Side-chain changes in a minibinder against CTP pyrophosphohydrolase

The target is a CTP pyrophosphohydrolase from Alphaproteobacteria, and the sequence used here may be one domain of the protein. The binding site consists mostly of beta strands and the loops around them, including the N-terminal segment.

Target sequence: MSRFYPEAPRASVSVLCHRDGRALLVKRGRPPFKDHWSLPGGVIELGETLQEAAARELLEETGVTAAISEPVETFDSIQRDDDGRVVTHFILTVFCGPYLSGTAVAADDAAALDWVGLEDLDGLLTTPGTPDRIRRHLAIPSAKQPDL

The starting design is a helical minibinder of 65 residues: MSDEEIKRRIERIILDLGAFYAFMGEDFAFEMLNYVLGIDPGDEEEVERVKRLYYEVLEEMRARA

Predicted structure:
Amino acid sequence: MSRFYPEAPRASVSVLCHRDGRALLVKRGRPPFKDHWSLPGGVIELGETLQEAAARELLEETGVTAAISEPVETFDSIQRDDDGRVVTHFILTVFCGPYLSGTAVAADDAAALDWVGLEDLDGLLTTPGTPDRIRRHLAIPSAKQPDL
Amino acid sequence: MSDEEIKRRIERIILDLGAFYAFMGEDFAFEMLNYVLGIDPGDEEEVERVKRLYYEVLEEMRARA
């Protein structure tokens, strides 16, 4: 199947694995966004659940496992040519979960790993949208939203 | 199409795609841009022009962060 002008959307996942208020990020070793930090992730393989793909990508890229349960965000990315035909269509599902096990070692396409705190995000060269996504799902809950 | 217009369209595409650019790699990104911008992949001068403008956009976006 051609990766352009596809017959169907392609599903993908990313994972916000957190520990002690820090997010596990990977540094890209290849373009686009070479040397930019992003969440681990990738395209779902045929026959995988979203959770299976998230766990697989995290383990392959970092050597780490996390408690992955419910997705925290899902969104579309659709690109069209000038005739209005769909060139690409992706659906990304983001998972967030605490670290469980493993020693973080850069693997697969990743050039480096780091556990990055919220206070350090502004000084980090990241892929677009990555800091806002981390802040949305890792930040301390607002005091204006009481339970019950 | 002017360099500025191409760069504006590239920036909009980058913002819409976000993490998907990061997953799919450089050759995917440039090939996709050719289709989206209506560039003939055999037109080497236009392909290289778009590639140059793409890196300019990335640098400009980084400088604003």
């Amino acid at each position: 199947m051609s990766r352009f002008y596809p017959e169907a959307p392609r599903a993908s996942v990313s994972v916000l694995c957190h520990r002690d208020g820090r997010a596990l990020l990977v540094k890209r070793g290849r373009p686009p966004f070479k040397d930019h930090w992003s969440l681990p992730g990738g395209v779902i393989e045929l026959g995988e659940t979203l959770q299976e793909a998230a766990a697989r990508e995290l383990l392959e890229e970092t050597g780490v496992t996390a408690a992955i349960s419910e997705p925290v965000e899902t969104f579309d990315s659709i690109q069209r040519d000038d005739d209005g035909r769909v060139v690409t269509h992706f659906i990304l599902t983001v998972f967030c979960g605490p670290y469980l096990s493993g020693t973080a070692v850069a693997a697969d396409d990743a050039a480096a790993l780091d556990w990055v705190g919220l206070e350090d995000l502004d000084g980090l060269l990241t892929t677009p949208g990555t800091p806002d996504r981390i802040r949305r799902h890792l930040a301390i809950p607002s005091a204006k939203q009481p339970d019950l | 199409m002017s360099d500025e217009e191409i760069k504006r369209r590239i920036e909009r595409i980058i913002l819409d795609l976000g993490a998907f650019y990061a997953f799919m790699g450089e050759d995917f990104a440039f090939e996709m841009l050719n289709y989206v911008l209506g560039i003939d992949p055999g037109d080497e001068e236009e392909v290289e022009r778009v590639k140059r403008l793409y890196y300019e956009v990335l640098e400009e976006m980084r400088a604003r962060a």

All structures and outcomes here come from computed predictions of the interface, with nothing measured in a laboratory. Each round changes one or more binder residues in the working design, meaning the best design so far, and is judged against it.

1. Tyr21Ala shortens a side chain in helix 2 that rests on target Pro32 and Phe33. The variant ranks better and becomes the working design. Ala21 keeps Phe33, lies against target Arg28 and hydrogen bonds to it through the backbone. Binder Asp16 gains hydrogen bonds to target Ser77 and Gln79, and binder Ala19 meets target Phe75, although binder Ala22 eases off Arg28. Removing the ring probably lets this stretch settle closer to the strands.

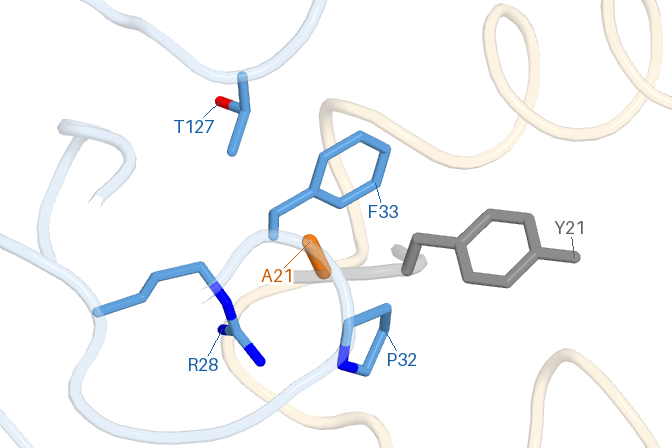
Tyr21Ala beside target Arg28, Pro32 and Phe33, with the old side chain gray, the new one orange and target residues blue. Dashes in these pictures mark polar contacts in a single prediction; only those that persist from model to model count as bonds in the text.

2. Leu15His/Ala22Val/Phe28Trp alters three helices. Leu15 lies on target Pro128, Ala22 grazes target Arg28 and Gly41, and Phe28 sits among target Arg3, Phe4, Thr88 and Phe90. The predicted effect is negative, and the set is dropped. His15 only brushes Pro128, Val22 presses on Gly41 and Trp28 loses Thr88, while binder Met32 leaves target Gln79 and Thr88. Looser packing may be responsible, but this round cannot single out one change.

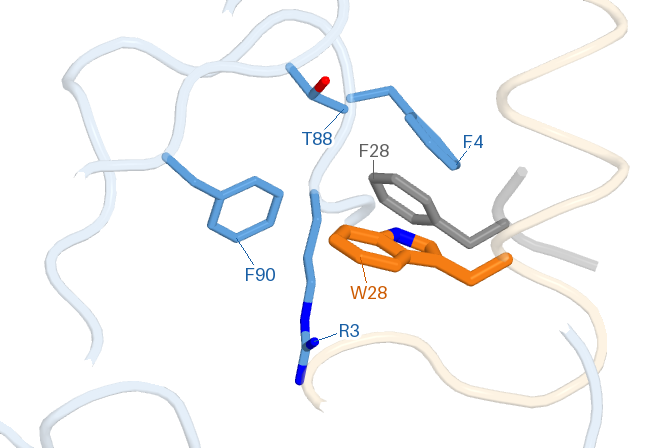
Phe28Trp among target Arg3, Phe4, Thr88 and Phe90.

3. Gly18Glu adds an acidic side chain in the loop between helices 1 and 2, where glycine skims target Phe33, Thr127 and Pro128. It is computed to be strongly unfavorable, so Gly18 stays. No reliable bound arrangement emerges. There may be too little room for a side chain, or the turn may need backbone angles that glycine adopts most easily.

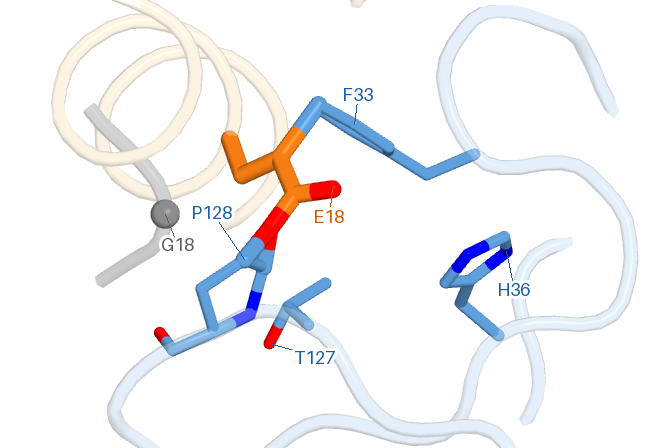
Gly18Glu near target Phe33, His36, Thr127 and Pro128.

4. Ala21Ile enlarges the helix 2 alanine that touches target Arg28 and Phe33 and makes a backbone hydrogen bond to Arg28. The variant is expected to be a weaker binder and is set aside. Ile21 contacts target Pro32 and Phe33, as tyrosine did, while binder Ala19 loses target Phe75 and binder Met32 loses target Gln79. With both larger residues behind alanine, small size seems to be what suits this position.

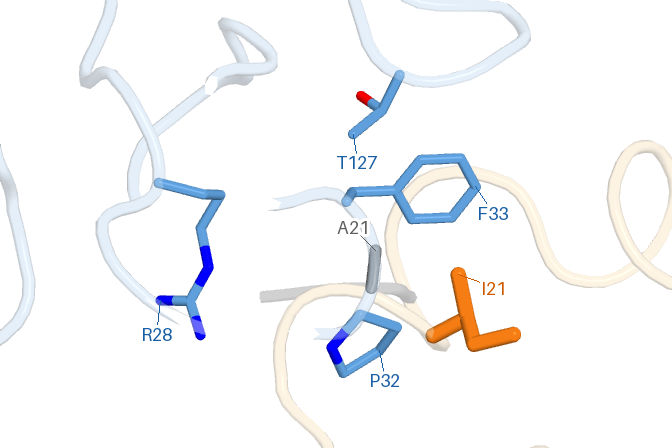
Ala21Ile beside target Arg28, Pro32 and Phe33.

5. Ile14Arg/Gly25Ala/Phe28His changes a helix 1 residue on target Phe33, a loop glycine just reaching target Pro31 and Pro32, and the helix 3 ring among target Arg3, Phe4, Thr88 and Phe90. The combination ranks far worse and is discarded. The binder cannot be placed with confidence. Making two hydrophobic contacts polar could explain this, as could restricting the loop, and the effects cannot be separated.

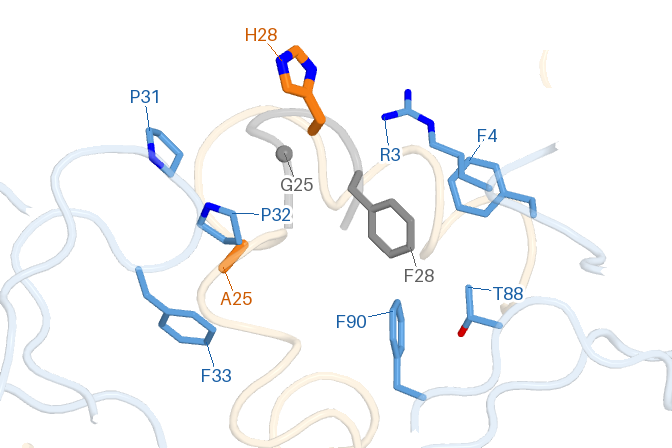
Phe28His and Gly25Ala laid onto the earlier design's pose, near target Phe4, Pro31, Pro32 and Phe90.

6. Gly18Leu puts a hydrophobic residue at the loop position lightly touching target Phe33, Thr127 and Pro128. The predicted effect is strongly negative, and glycine is retained. Again there is no dependable model of the complex. Since charged and nonpolar replacements fare alike, the constraint is probably space or backbone shape.

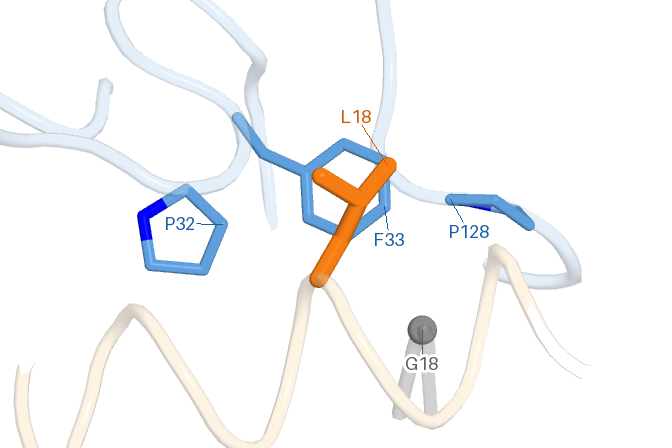
Gly18Leu laid onto the earlier design's pose, near target Pro32, Phe33 and Pro128.

7. Val36Glu introduces a charge where helix 3 leans on target Arg80 and Val87. This is expected to hurt greatly, so Val36 remains. The variant has no trustworthy bound position. Although glutamate could in principle pair with the arginine, the cost of stripping water from a carboxylate beside Val87 plausibly outweighs that attraction.

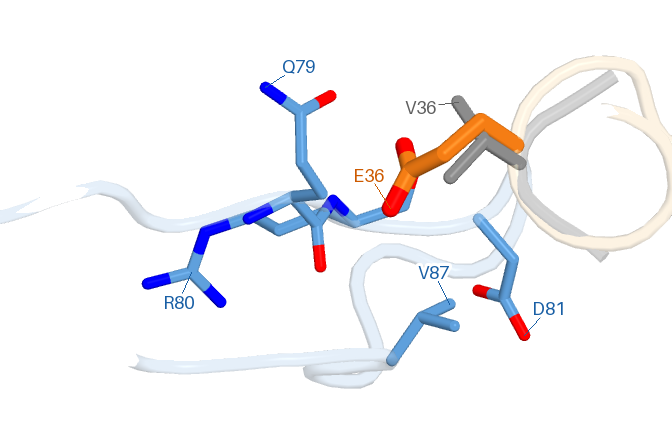
Val36Glu laid onto the earlier design's pose, near target Arg80, Asp81 and Val87.

8. Phe20Val removes a helix 2 ring that spreads across target Phe75, Asp76, Ser77, Phe90, Ile91 and Leu92. The variant ranks about the same, and the working design keeps Phe20. Val20 holds only Phe90, and binder Met32 loses target Thr88. The contacts do not explain why so much packing can go at no clear cost.

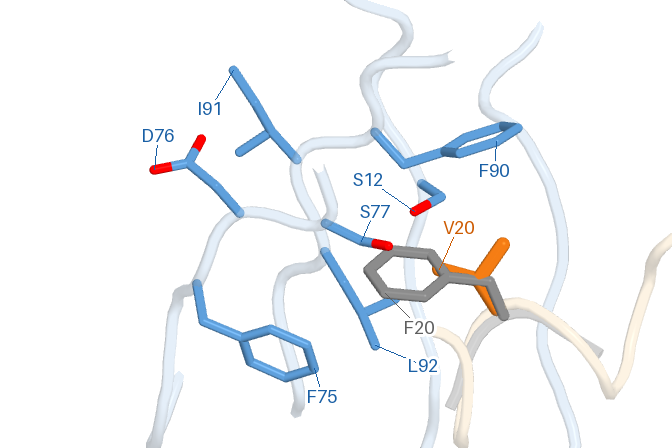
Phe20Val against target Phe75, Ser77, Phe90 and Leu92.

9. Phe28Trp, now alone, enlarges the helix 3 ring surrounded by target Arg3, Phe4, Thr88 and Phe90. Its predicted effect is neutral, and it is not adopted. Trp28 keeps these partners. Binder Met24 gains a backbone hydrogen bond to target Arg28, while binder Met32 loses Thr88. The site apparently accepts either large aromatic, so the decline in round 2 probably involves Leu15His, Ala22Val or both.

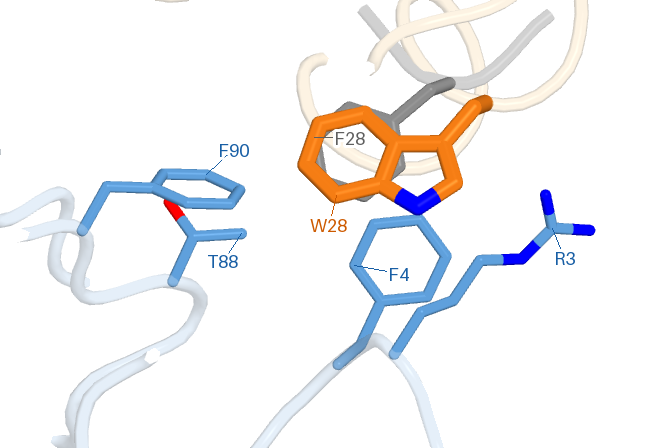
Phe28Trp with target Arg3, Phe4, Thr88 and Phe90.

10. Ala29Phe places a ring on helix 3 where alanine scarcely reaches target Pro32. The change is computed to be strongly favorable and enters the working design. Phe29 now lies against Pro32. Binder Met24 gains the backbone hydrogen bond to target Arg28, and binder Tyr54 hydrogen bonds to the backbone of target Phe33. Aromatic faces pair well with proline rings, a likely source of the gain, since the Met24 bond brought no net benefit in round 9.

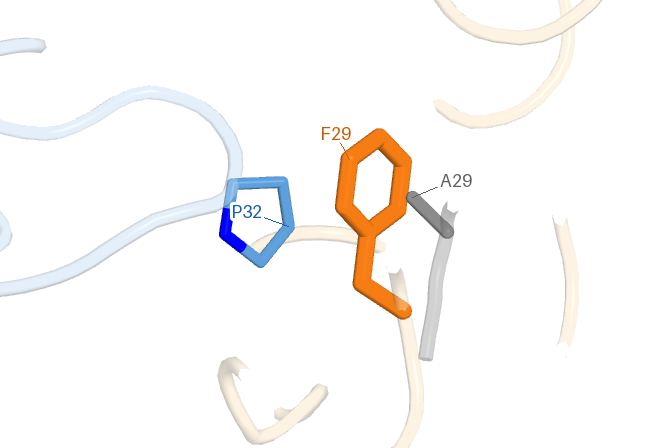
Ala29Phe beside target Pro32.

11. Ala65Gln lengthens the binder's last residue, which has no consistent contact with the target. The ranking is essentially unchanged, and the working design stays as it is. Gln65 hydrogen bonds to the backbone of target Leu124. Such a bond at a mobile chain end may barely repay the loss of freedom and of bonds to water.

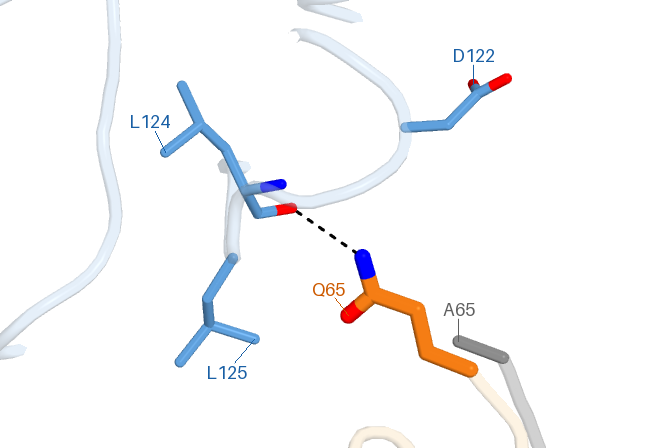
Ala65Gln near target Asp122, Leu124 and Leu125.

12. Leu37Ile moves the branch point of a helix 3 side chain that only grazes target Asp82. It is computed to be neutral and is not carried forward. Ile37 makes the same faint contact, so the swap probably alters little that the target encounters.

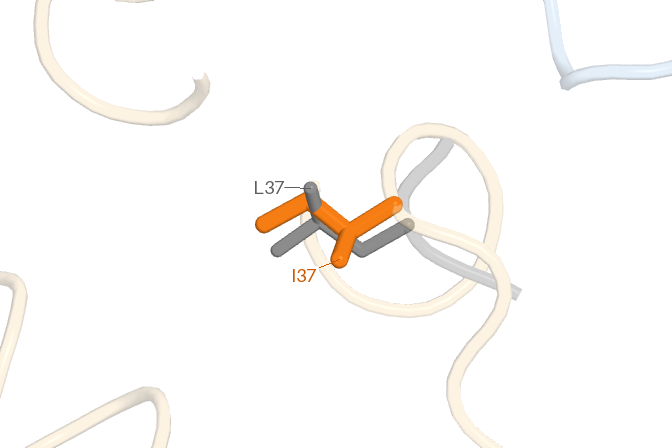
Leu37Ile, with no target residue close enough to be drawn.

13. Phe29Ser exchanges the ring lying on target Pro32 for a small polar group. The variant is expected to be a much weaker binder, and Phe29 stays. No convincing complex is predicted. Alanine here still allowed a defined complex, so beyond the loss of the ring, the hydroxyl or serine's lower preference for helices may add a penalty.

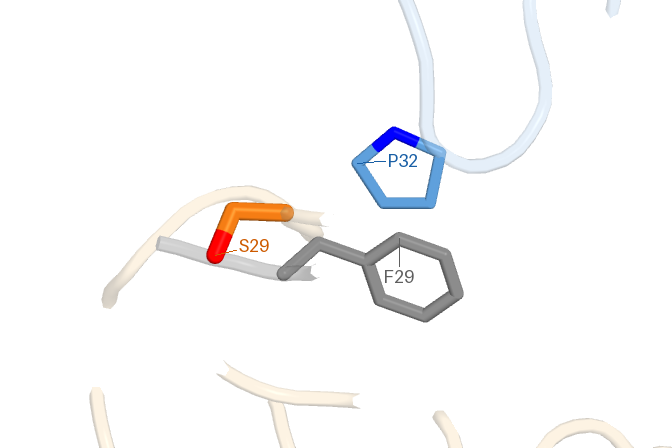
Phe29Ser laid onto the earlier design's pose, beside target Pro32.

14. Met32Val shortens a helix 3 side chain that spans target Phe4 and Thr88. It ranks worse, so methionine is kept. Val32 reaches only Thr88, while binder Phe28 loses that threonine and binder Met24 loses target Pro32. A long, flexible side chain probably fills this space better than a short, branched one.

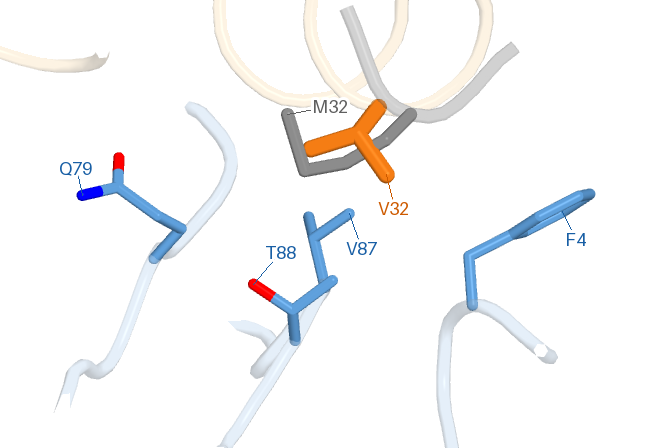
Met32Val among target Phe4, Gln79, Val87 and Thr88.

15. Phe20Tyr adds a hydroxyl to the ring covering target Phe75, Asp76, Ser77, Phe90, Ile91 and Leu92. The change is expected to hurt and is dropped. Tyr20 retains only Phe90. Valine gave up the same contacts without a clear penalty, so the likelier problem is fitting a longer, polar-tipped side chain against this largely hydrophobic surface.

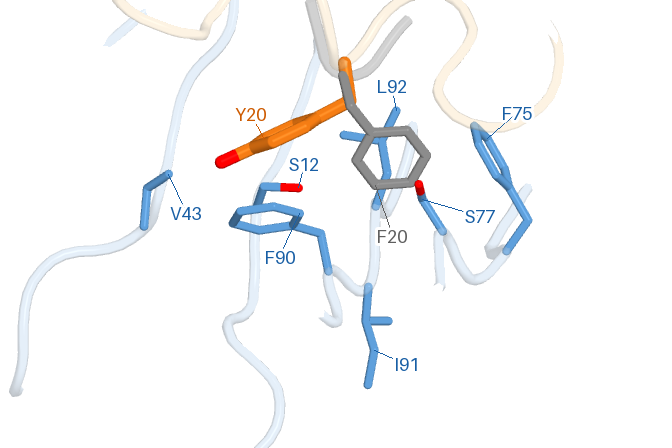
Phe20Tyr against target Phe75, Ser77, Phe90 and Leu92.

16. Ile14Leu/Arg62Ala/Ala65Gln changes the helix 1 contact with target Phe33, the helix 4 contact with target Leu125, and the unengaged last residue. The predicted effect is positive, and all three join the working design. Leu14 keeps Phe33. Ala62 largely releases Leu125, which Gln65 takes up while hydrogen bonding to the backbone of target Thr126. Binder Tyr54 and Leu58 gain target Pro31 and His36, respectively. Helix 4 may be better seated, but no single change can be credited, and Ala65Gln alone was neutral.

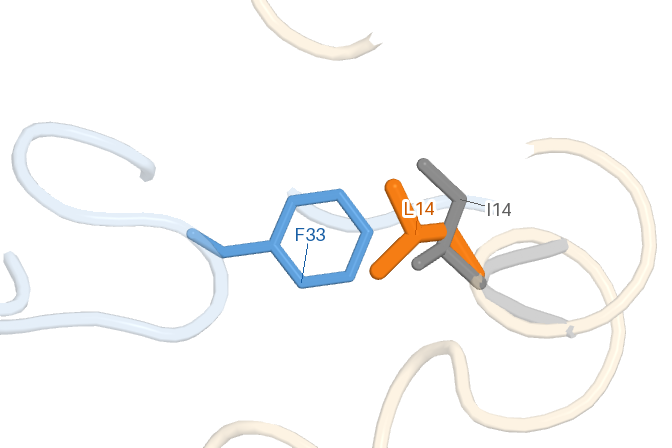
Ile14Leu beside target Phe33.

17. Asp16Asn/Ala21Asp/Phe29Met replaces the helix 1 aspartate hydrogen bonded to target Ser77 and Gln79, the alanine now on target Pro32 and Phe33, and the ring on Pro32. The set is computed to be strongly unfavorable and is rejected. Asn16 keeps its partners and adds a bond to the backbone of target Ile78, Asp21 shifts to target Ser14, Leu39 and Arg28, and Met29 still touches Pro32. Other contacts appear, including a salt bridge from binder Asp27 to target Arg3, while binder Phe20 leaves target Phe75, Asp76 and Ser77. A partly buried charge at 21 or the missing ring at 29 may outweigh the new bonds, though neither is isolated.

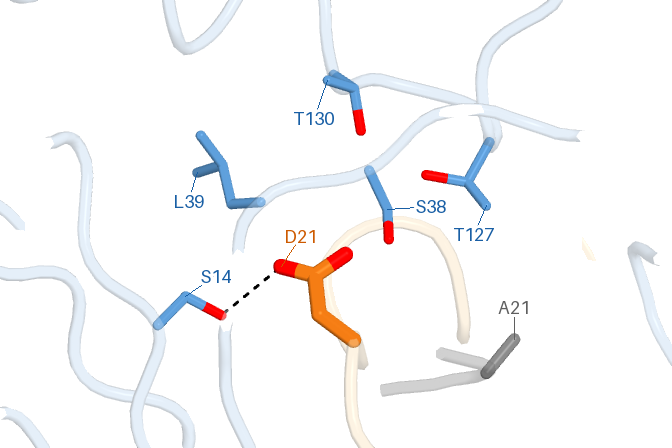
Ala21Asp, with the old binder laid onto the new pose, near target Ser14, Ser38 and Leu39.

18. Phe29Lys substitutes a long, charged side chain for the ring on target Pro32. It ranks far worse, leaving the working design unchanged. Lys29 still touches Pro32 and binder Gln65 gains a hydrogen bond to target Thr126, but binder Met24, Phe28 and Phe30 lose target Pro32, Thr88 and Pro31, respectively. Reaching the proline seems insufficient: a flat, nonpolar face probably covers it better and supports the neighboring contacts.

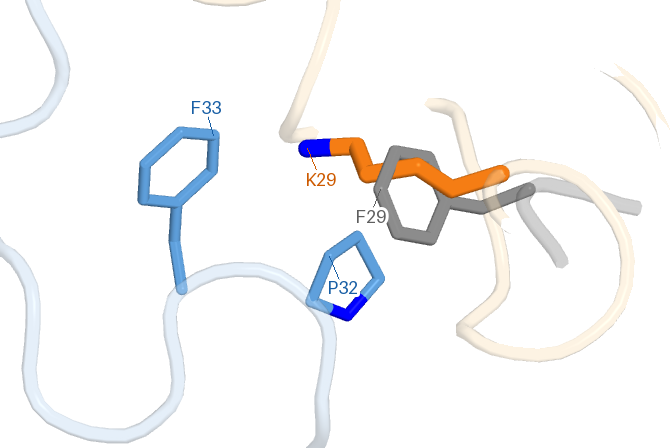
Phe29Lys beside target Pro32 and Phe33.

The best design overall comes from round 16 and carries Ile14Leu/Tyr21Ala/Ala29Phe/Arg62Ala/Ala65Gln. It ranks far better than the start, and its interface is predicted with confidence.

Final sequence: MSDEEIKRRIERILLDLGAFAAFMGEDFFFEMLNYVLGIDPGDEEEVERVKRLYYEVLEEMAARQ

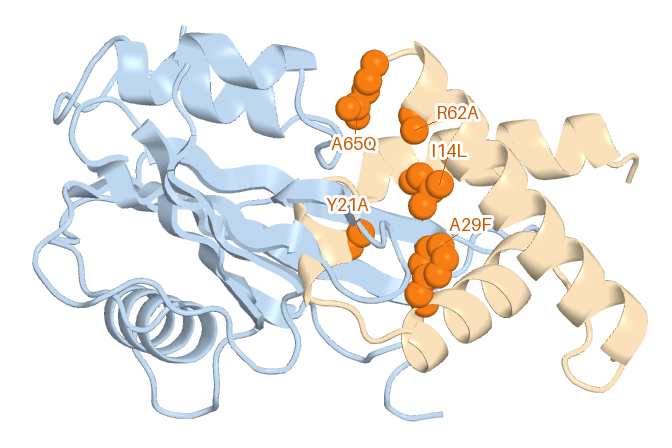
The whole final complex, with the target pale blue, the binder pale orange and side chains that differ from the start as orange spheres.

The predictions favor a binder that covers the target's Pro31, Pro32 and Phe33 loop with nonpolar side chains, above all phenylalanine at binder position 29, accompanied by a small alanine at 21 and an aliphatic residue at 14. Against target Phe4, Val87, Thr88 and Phe90, they favor a hydrophobic face on helix 3, with phenylalanine or tryptophan at 28, methionine at 32 and valine at 36. Binder position 20 accepts phenylalanine or valine against the strands, and the loop at 18 does best with glycine.

Polar contacts in the best model join binder Asp16 to target Ser77 and Gln79, binder Arg9 to target Asp82, and binder Glu31 to target Arg3, though their separate worth is untested. Binder Gln65 reaches target Leu125 and Thr126, and is favored only as part of a combination.

The predictions argue against glutamate or leucine at binder position 18, bulk at 21, tyrosine at 20, serine or lysine at 29, a short branched residue at 32 and an acid at 36. On this target, they reward well-fitted nonpolar side chains more consistently than added hydrogen bonds.